# Shaping a nanobody against CopC

The target is the copper resistance protein CopC from Acetobacteraceae, possibly just one domain of it. Our site is a patch of strands and loops that mixes charged and hydrophobic side chains.

Target sequence: MNSQPGADATTAAPGDIELRFSEAPLARLSGVELQTASGAVIPVSSKGMDKNMLVVIPQHPLKTGSYTVKWHVVTADTHRTQGAFAFTVR

Starting nanobody: QVQLVESGGGLVQAGGSLRLSCAASGSTSSWKRMGWYRQAPGKERELVAAILSDGDTIYADSVKGRFTISRDNAKNTVYLQMNSLKPEDTAVYYCNFIGKDGDNDFDNRNSYWGKGTPVTVSS

The predicted pose of the binder on its target:
Amino acid sequence: MNSQPGADATTAAPGDIELRFSEAPLARLSGVELQTASGAVIPVSSKGMDKNMLVVIPQHPLKTGSYTVKWHVVTADTHRTQGAFAFTVR
Amino acid sequence: QVQLVESGGGLVQAGGSLRLSCAASGSTSSWKRMGWYRQAPGKERELVAAILSDGDTIYADSVKGRFTISRDNAKNTVYLQMNSLKPEDTAVYYCNFIGKDGDNDFDNRNSYWGKGTPVTVSS
Repeated sequence: MNSQPGADATTAAPGDIELRFSEAPLARLSGVELQTASGAVIPVSSKGMDKNMLVVIPQHPLKTGSYTVKWHVVTADTHRTQGAFAFTVR
Repeated sequence: QVQLVESGGGLVQAGGSLRLSCAASGSTSSWKRMGWYRQAPGKERELVAAILSDGDTIYADSVKGRFTISRDNAKNTVYLQMNSLKPEDTAVYYCNFIGKDGDNDFDNRNSYWGKGTPVTVSS
């Protein structure tokens, strides 16, 4: 999995968060959660794009601070993968 | 140098319709996302609708079935058709365009905002 912002990046507030996977996720069984550093869940909308990417759009533009992205993916062959990464908005 | 210009806001009675437009000038770039946010007095700016580079759309739950986002890529323009308007839709509406990232986005300035167009829905 590759992301934009990248893991541990410090960046200006991203308009969206992109996760690209090596195999296409089953969108119904896959998900992404965005949290503040304290663990509070931030509302987002997400959508699959280009077969193998999930685009995540925060409901509210992100403020300065640190964020954790937690993701889980199920592929057509029923493999489950999951992970997390963090980034900072300066 | 990109400038976003919104138009189409105004005063309308509940149940009415408005169509917002936002055009990007000074750029020939492809956009990976075009969208609309709104901010009511005393509230945070919130996503209303977005259209992705592949044409897929995202809507806030509060506007689904009433609002339709569309675009004209040749004109670098996004539209928001707002039907069945409610007093709760009263806000300043902002367009937001996100450019495709370059490998050398030194300043991370790939997100652009308009100045906003006010919409007032009277009961």

Numbering runs sequentially along each chain, without an antibody scheme. All structures and outcomes here are computed predictions, unverified by measurement.

At the start, the binder's CDR1 meets target G15, D16 and E18, its CDR2 lies over K47, M49 and I57, and its framework holds Q59, H60, P61 and K63. Each design makes replacements in the binder and is compared with the parent, the best design so far.

## 1. I58F and N108S

Q: What's the binding verdict on I58F with N108S?

A: Unfavorable: weaker predicted binding. In CDR2, I58 rests on target K47 and I57, and phenylalanine extends that contact to S45 and S46. CDR3 position 108 only grazes the target either way. Broader contact brings no gain, though neither replacement can be blamed alone. Both are dropped.

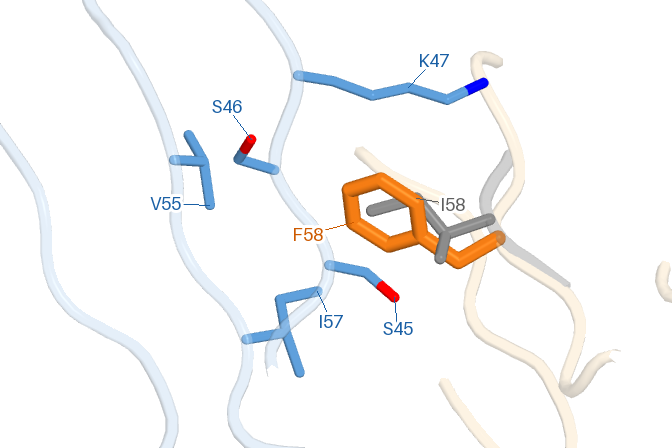
I58F beside target S45, S46, K47, V55 and I57, with the old side chain gray, the new one orange and target residues blue. Here and below, any dashes link polar atoms that lie close in one sampled model; some don't hold up in repeat predictions, and the text doesn't count them.

## 2. I98H

Q: Does I98H make the association less stable?

A: Yes, in the model it does. I98, in CDR3, sits against target G15, whereas histidine only brushes G15 and D16. Glycine leaves its backbone exposed, and a nonpolar side chain probably covers it better. I98 stays.

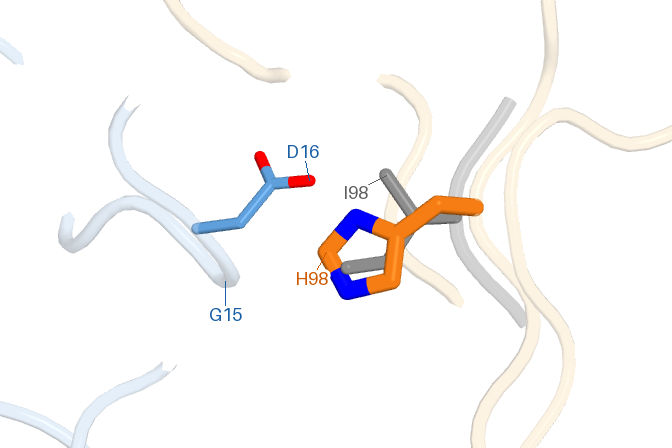
I98H with target G15 and D16.

## 3. L52G

Q: Is L52G better, worse or the same for binding?

A: Worse, by prediction. This CDR2 leucine lies against target K47 and M49, and glycine has no side chain to reach them. Binder D56 takes over from D54 in touching M49, apparently a poor substitute for leucine's hydrophobic cover. L52 stays.

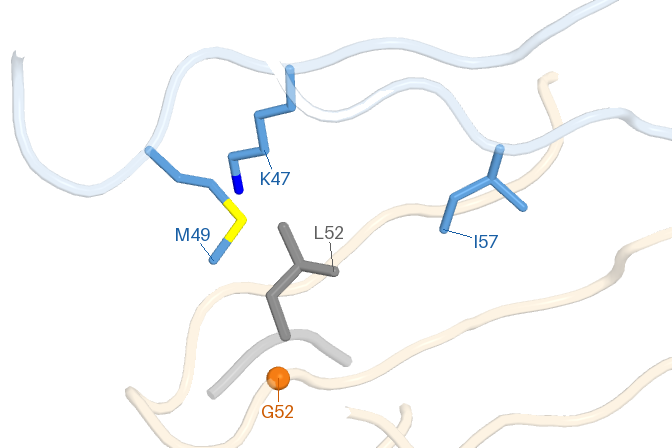
L52G with target K47, M49 and I57.

## 4. D56Y

Q: Were the binder to carry D56Y, how would it fare?

A: Likely far worse than the parent. Aspartate and tyrosine at this CDR2 position both lean on target K47, so the contacts don't explain so large a loss. The replacement is discarded.

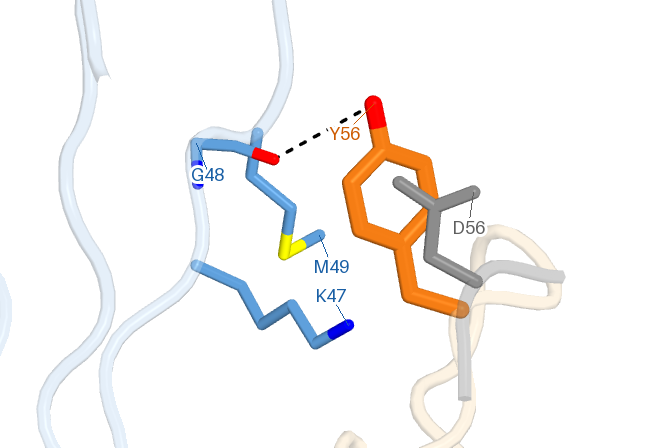
D56Y with target K47, G48 and M49.

## 5. S53D

Q: What's the verdict on S53D?

A: Unfavorable: binding is predicted to weaken. S53, in CDR2, just grazes target M49, and aspartate finds no lasting partner. A negative charge may be unwelcome near the target's acidic E18 and D50. The parent stands.

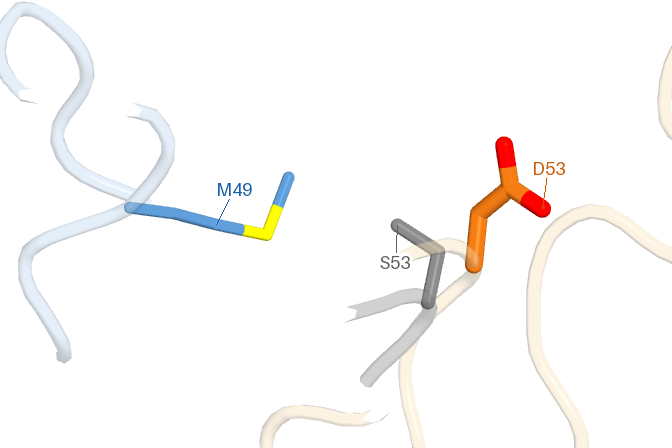
S53D with target M49.

## 6. D101P

Q: Does D101P make the association less stable?

A: No, predicted stability is about the same. Neither residue at this CDR3 position holds on to the target, and the loop seems to tolerate proline's rigidity. We keep D101.

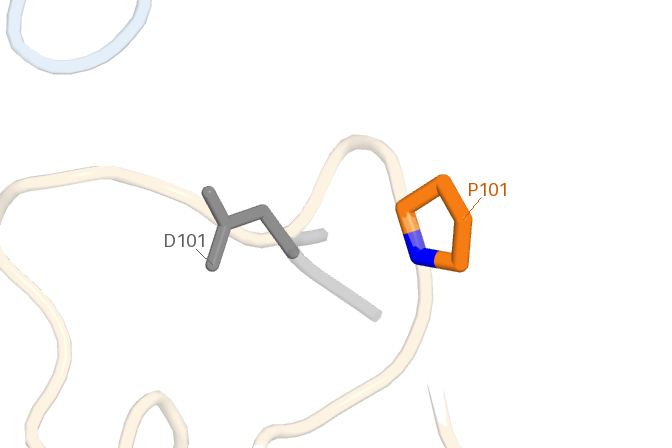
D101P, with the old binder laid onto the new pose and no target residue close enough to draw.

## 7. G99V

Q: Is G99V better, worse or the same?

A: Better, in predicted binding. Neither glycine nor valine here makes lasting target contact, but other CDR3 residues now do: D105 forms a salt bridge with target R20, and F106 settles against N2 and S3. Valine restricts the backbone more than glycine does, so it may steer the loop toward the target. This design becomes the parent.

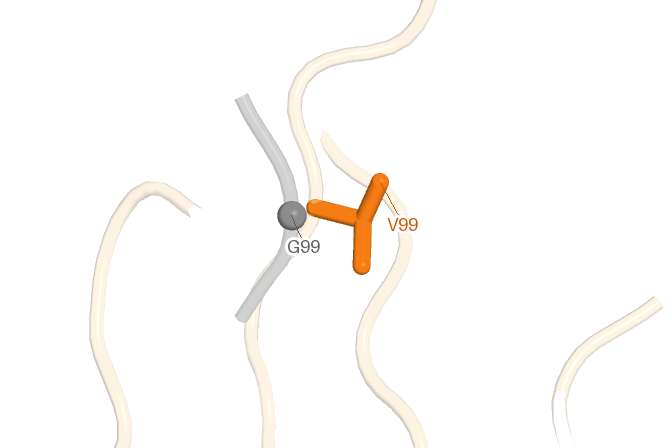
G99V, with no target residue close enough to draw.

## 8. S53R and D56G

Q: How would a binder carrying S53R and D56G fare?

A: Likely better than the parent. Where serine hardly reached target M49, R53 lies along it and forms salt bridges with E18 and D50, despite the like charge of target R20 nearby. G56 largely lets go of K47. Binder T57 loses its backbone hydrogen bond to K47, while D54 gains a hydrogen bond to the D50 backbone.

Charge pairing is a plausible cause, but we cannot divide the credit. Both replacements carry forward.

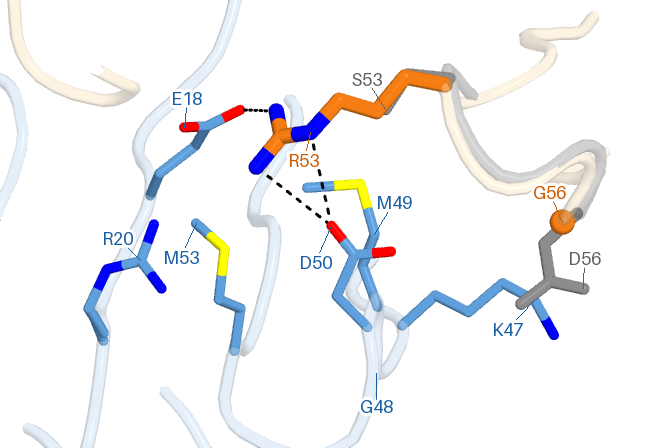
S53R and D56G with target E18, R20, K47, M49 and D50.

## 9. K32R

Q: What's the verdict on K32R?

A: Favorable: stronger predicted binding. In this parent, CDR1's K32 scarcely reaches target E18. Arginine makes a salt bridge there, while binder R53 gives up its own to E18. Its longer reach and broad charged tip may outweigh the closeness of target R20. R32 joins the parent.

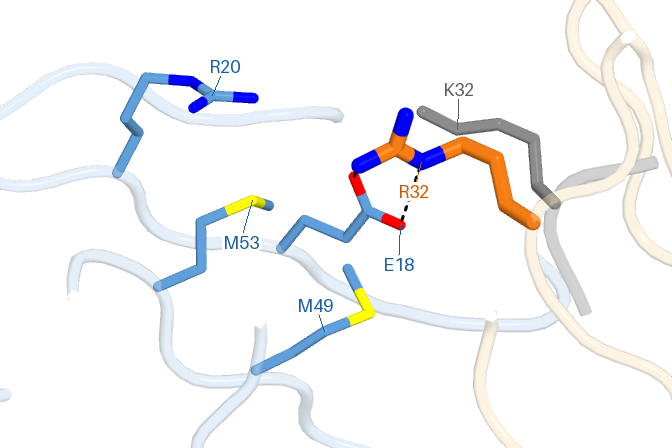
K32R with target E18, R20, M49 and M53.

## 10. A50V

Q: Does A50V make the association less stable?

A: Yes, according to the model. Valine at this CDR2 position presses on target I57, which alanine only skims. However, binder R33 trades its D16 salt bridge for a hydrogen bond to the G15 backbone, and L52 loses K47. The added bulk seems to disturb useful neighbors, so A50 stays.

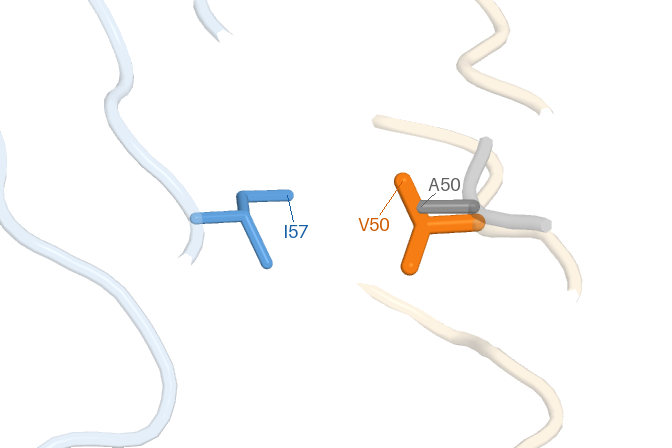
A50V with target I57.

## 11. I58V

Q: Is I58V better, worse or the same?

A: The same, by prediction. Valine is one carbon smaller than isoleucine yet still meets target K47 and I57, so either branched side chain appears sufficient. We keep I58.

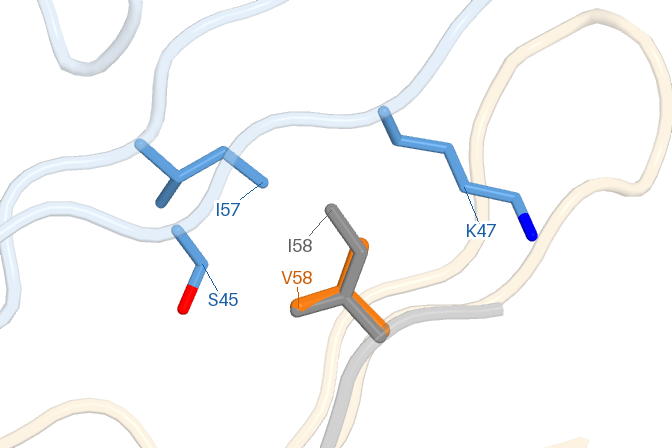
I58V with target S45, K47 and I57.

## 12. D105N and R109I

Q: Were the binder to carry D105N and R109I, how would it fare?

A: Likely on par with the parent. By now D105 has no lasting target contact, and asparagine adds none. Also in CDR3, I109 reaches target Q4 where arginine did not, but F106 loses its backbone hydrogen bond to Q4. Gain and loss may cancel, and neither replacement is kept.

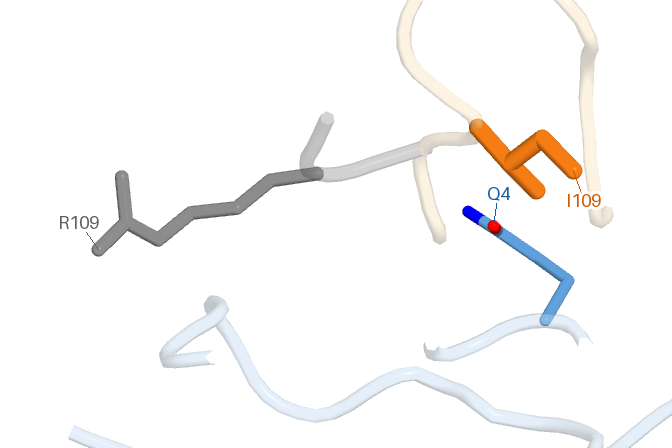
R109I with target Q4, the old binder laid onto the new pose.

## 13. F106I

Q: What's the verdict on F106I?

A: Unfavorable: weaker binding is expected. F106 spreads over target N2, S3 and Q4 and makes a backbone hydrogen bond to Q4. Isoleucine keeps none of this, suggesting that the broad, flat ring matters more than hydrophobicity alone. F106 stays.

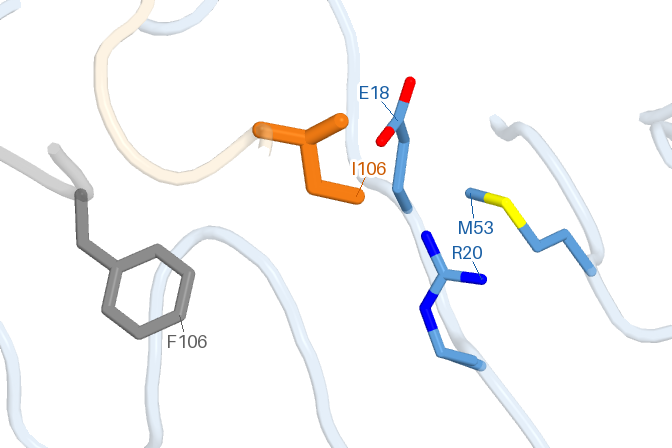
F106I with target E18, R20 and M53, the old binder laid onto the new pose.

## 14. R33Y and F106K

Q: Do R33Y and F106K make the association less stable?

A: Yes, far less stable in the model. In CDR1, tyrosine keeps arginine's contact with target I57, touches D16 and hydrogen-bonds to the G15 backbone, but cannot replace the D16 salt bridge. K106 retains only a glancing touch on Q4. Two anchors suffer together, so their shares of the loss are unknown. Both replacements are dropped.

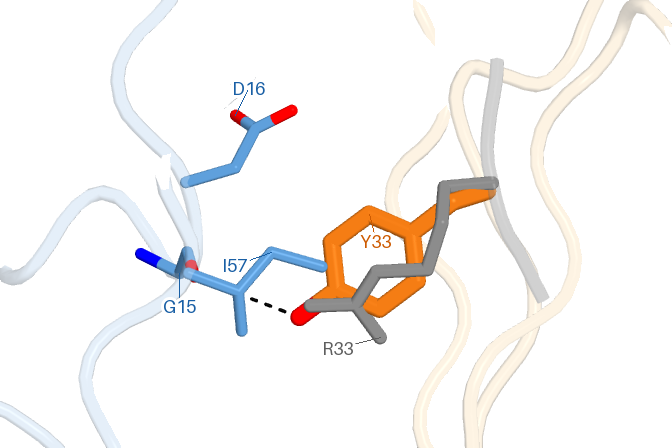
R33Y with target G15, D16 and I57.

## 15. L52G

Q: In the current parent, is L52G better, worse or the same?

A: Worse, again by prediction. Leucine now covers target K47, M49 and V55, while glycine hardly meets even M49. Binder R33 picks up E18 and V55, and D54 settles on D50, but R53 loses its D50 salt bridge. These shifts apparently cannot make up for the missing leucine, which we keep.

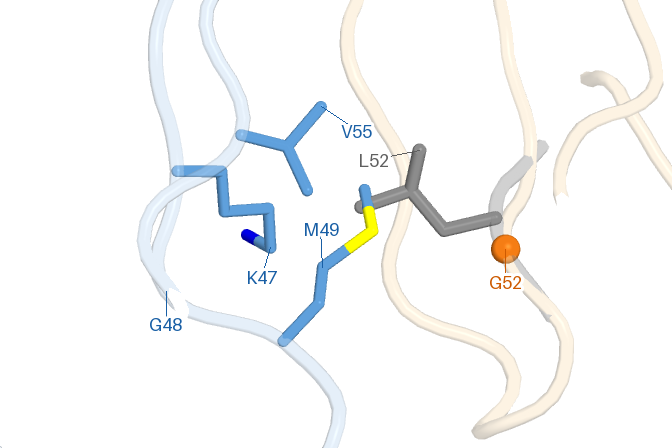
L52G with target K47, G48, M49 and V55.

## 16. I98K

Q: How would a binder carrying I98K fare?

A: Likely far worse than the parent. Lysine gains a salt bridge with target D16 but gives up isoleucine's fit against G15. As with histidine, a polar side chain seems ill suited here, and burying a charge may cost more than the bridge returns. I98 stays.

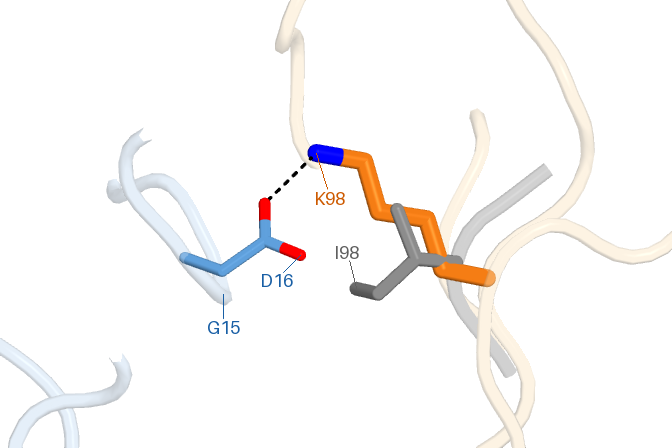
I98K with target G15 and D16.

## 17. R53W and G56R

Q: What's the verdict on R53W with G56R?

A: Indifferent: no real change in predicted binding. W53 gives up the salt bridge to target D50 and lies against E18, M49, M53 and V55. R56 takes over that bridge, rests on K47 and M49, and hydrogen-bonds to the G48 backbone, far more than glycine did. Binder T57 regains its backbone bond to K47, while D54 loses its bond to D50. This looks like an equivalent arrangement, and the parent stands.

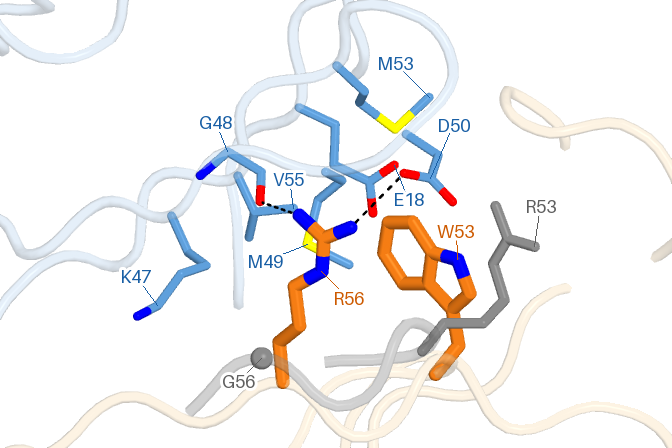
R53W and G56R with target E18, K47, G48, M49, D50, M53 and V55.

## What this target wants

The best design overall is design 9, carrying K32R, S53R, D56G and G99V. It is predicted to bind far better than the start, with a confidently modelled interface.

Final sequence: QVQLVESGGGLVQAGGSLRLSCAASGSTSSWRRMGWYRQAPGKERELVAAILRDGGTIYADSVKGRFTISRDNAKNTVYLQMNSLKPEDTAVYYCNFIVKDGDNDFDNRNSYWGKGTPVTVSS

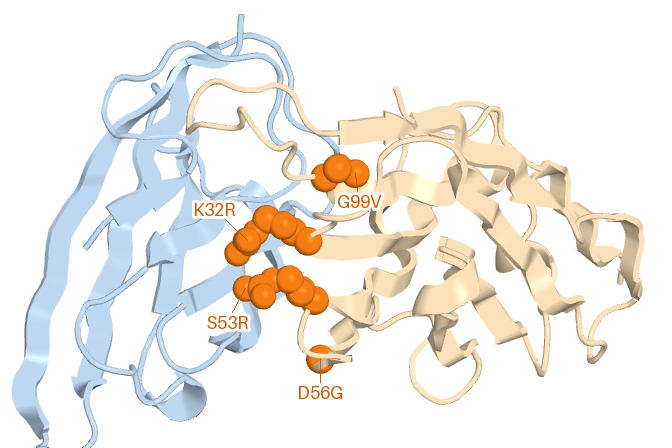
The final complex, with the target pale blue, the binder pale orange and side chains that differ from the start as orange spheres.

The predictions favor positive charges facing the target's acids: binder R32 at E18, R33 at D16, and an arginine at D50, supplied from position 53 or, alongside W53, from 56.

They favor hydrophobic cover elsewhere: L52 over target K47, M49 and V55, isoleucine or valine at 58 against K47 and I57, I98 on G15, and aromatic F106 across N2 to Q4. V99 appears to help indirectly, by shaping CDR3. Framework residues Y37, E44, R45, L47 and W113 hold the target's Q59 to K63 stretch, though no replacement tests them.

The predictions disfavor glycine at 52, valine at 50, aspartate at 53, tyrosine at 56, histidine or lysine at 98, and losing the ring at 106. A new contact is worth weighing against whatever it displaces.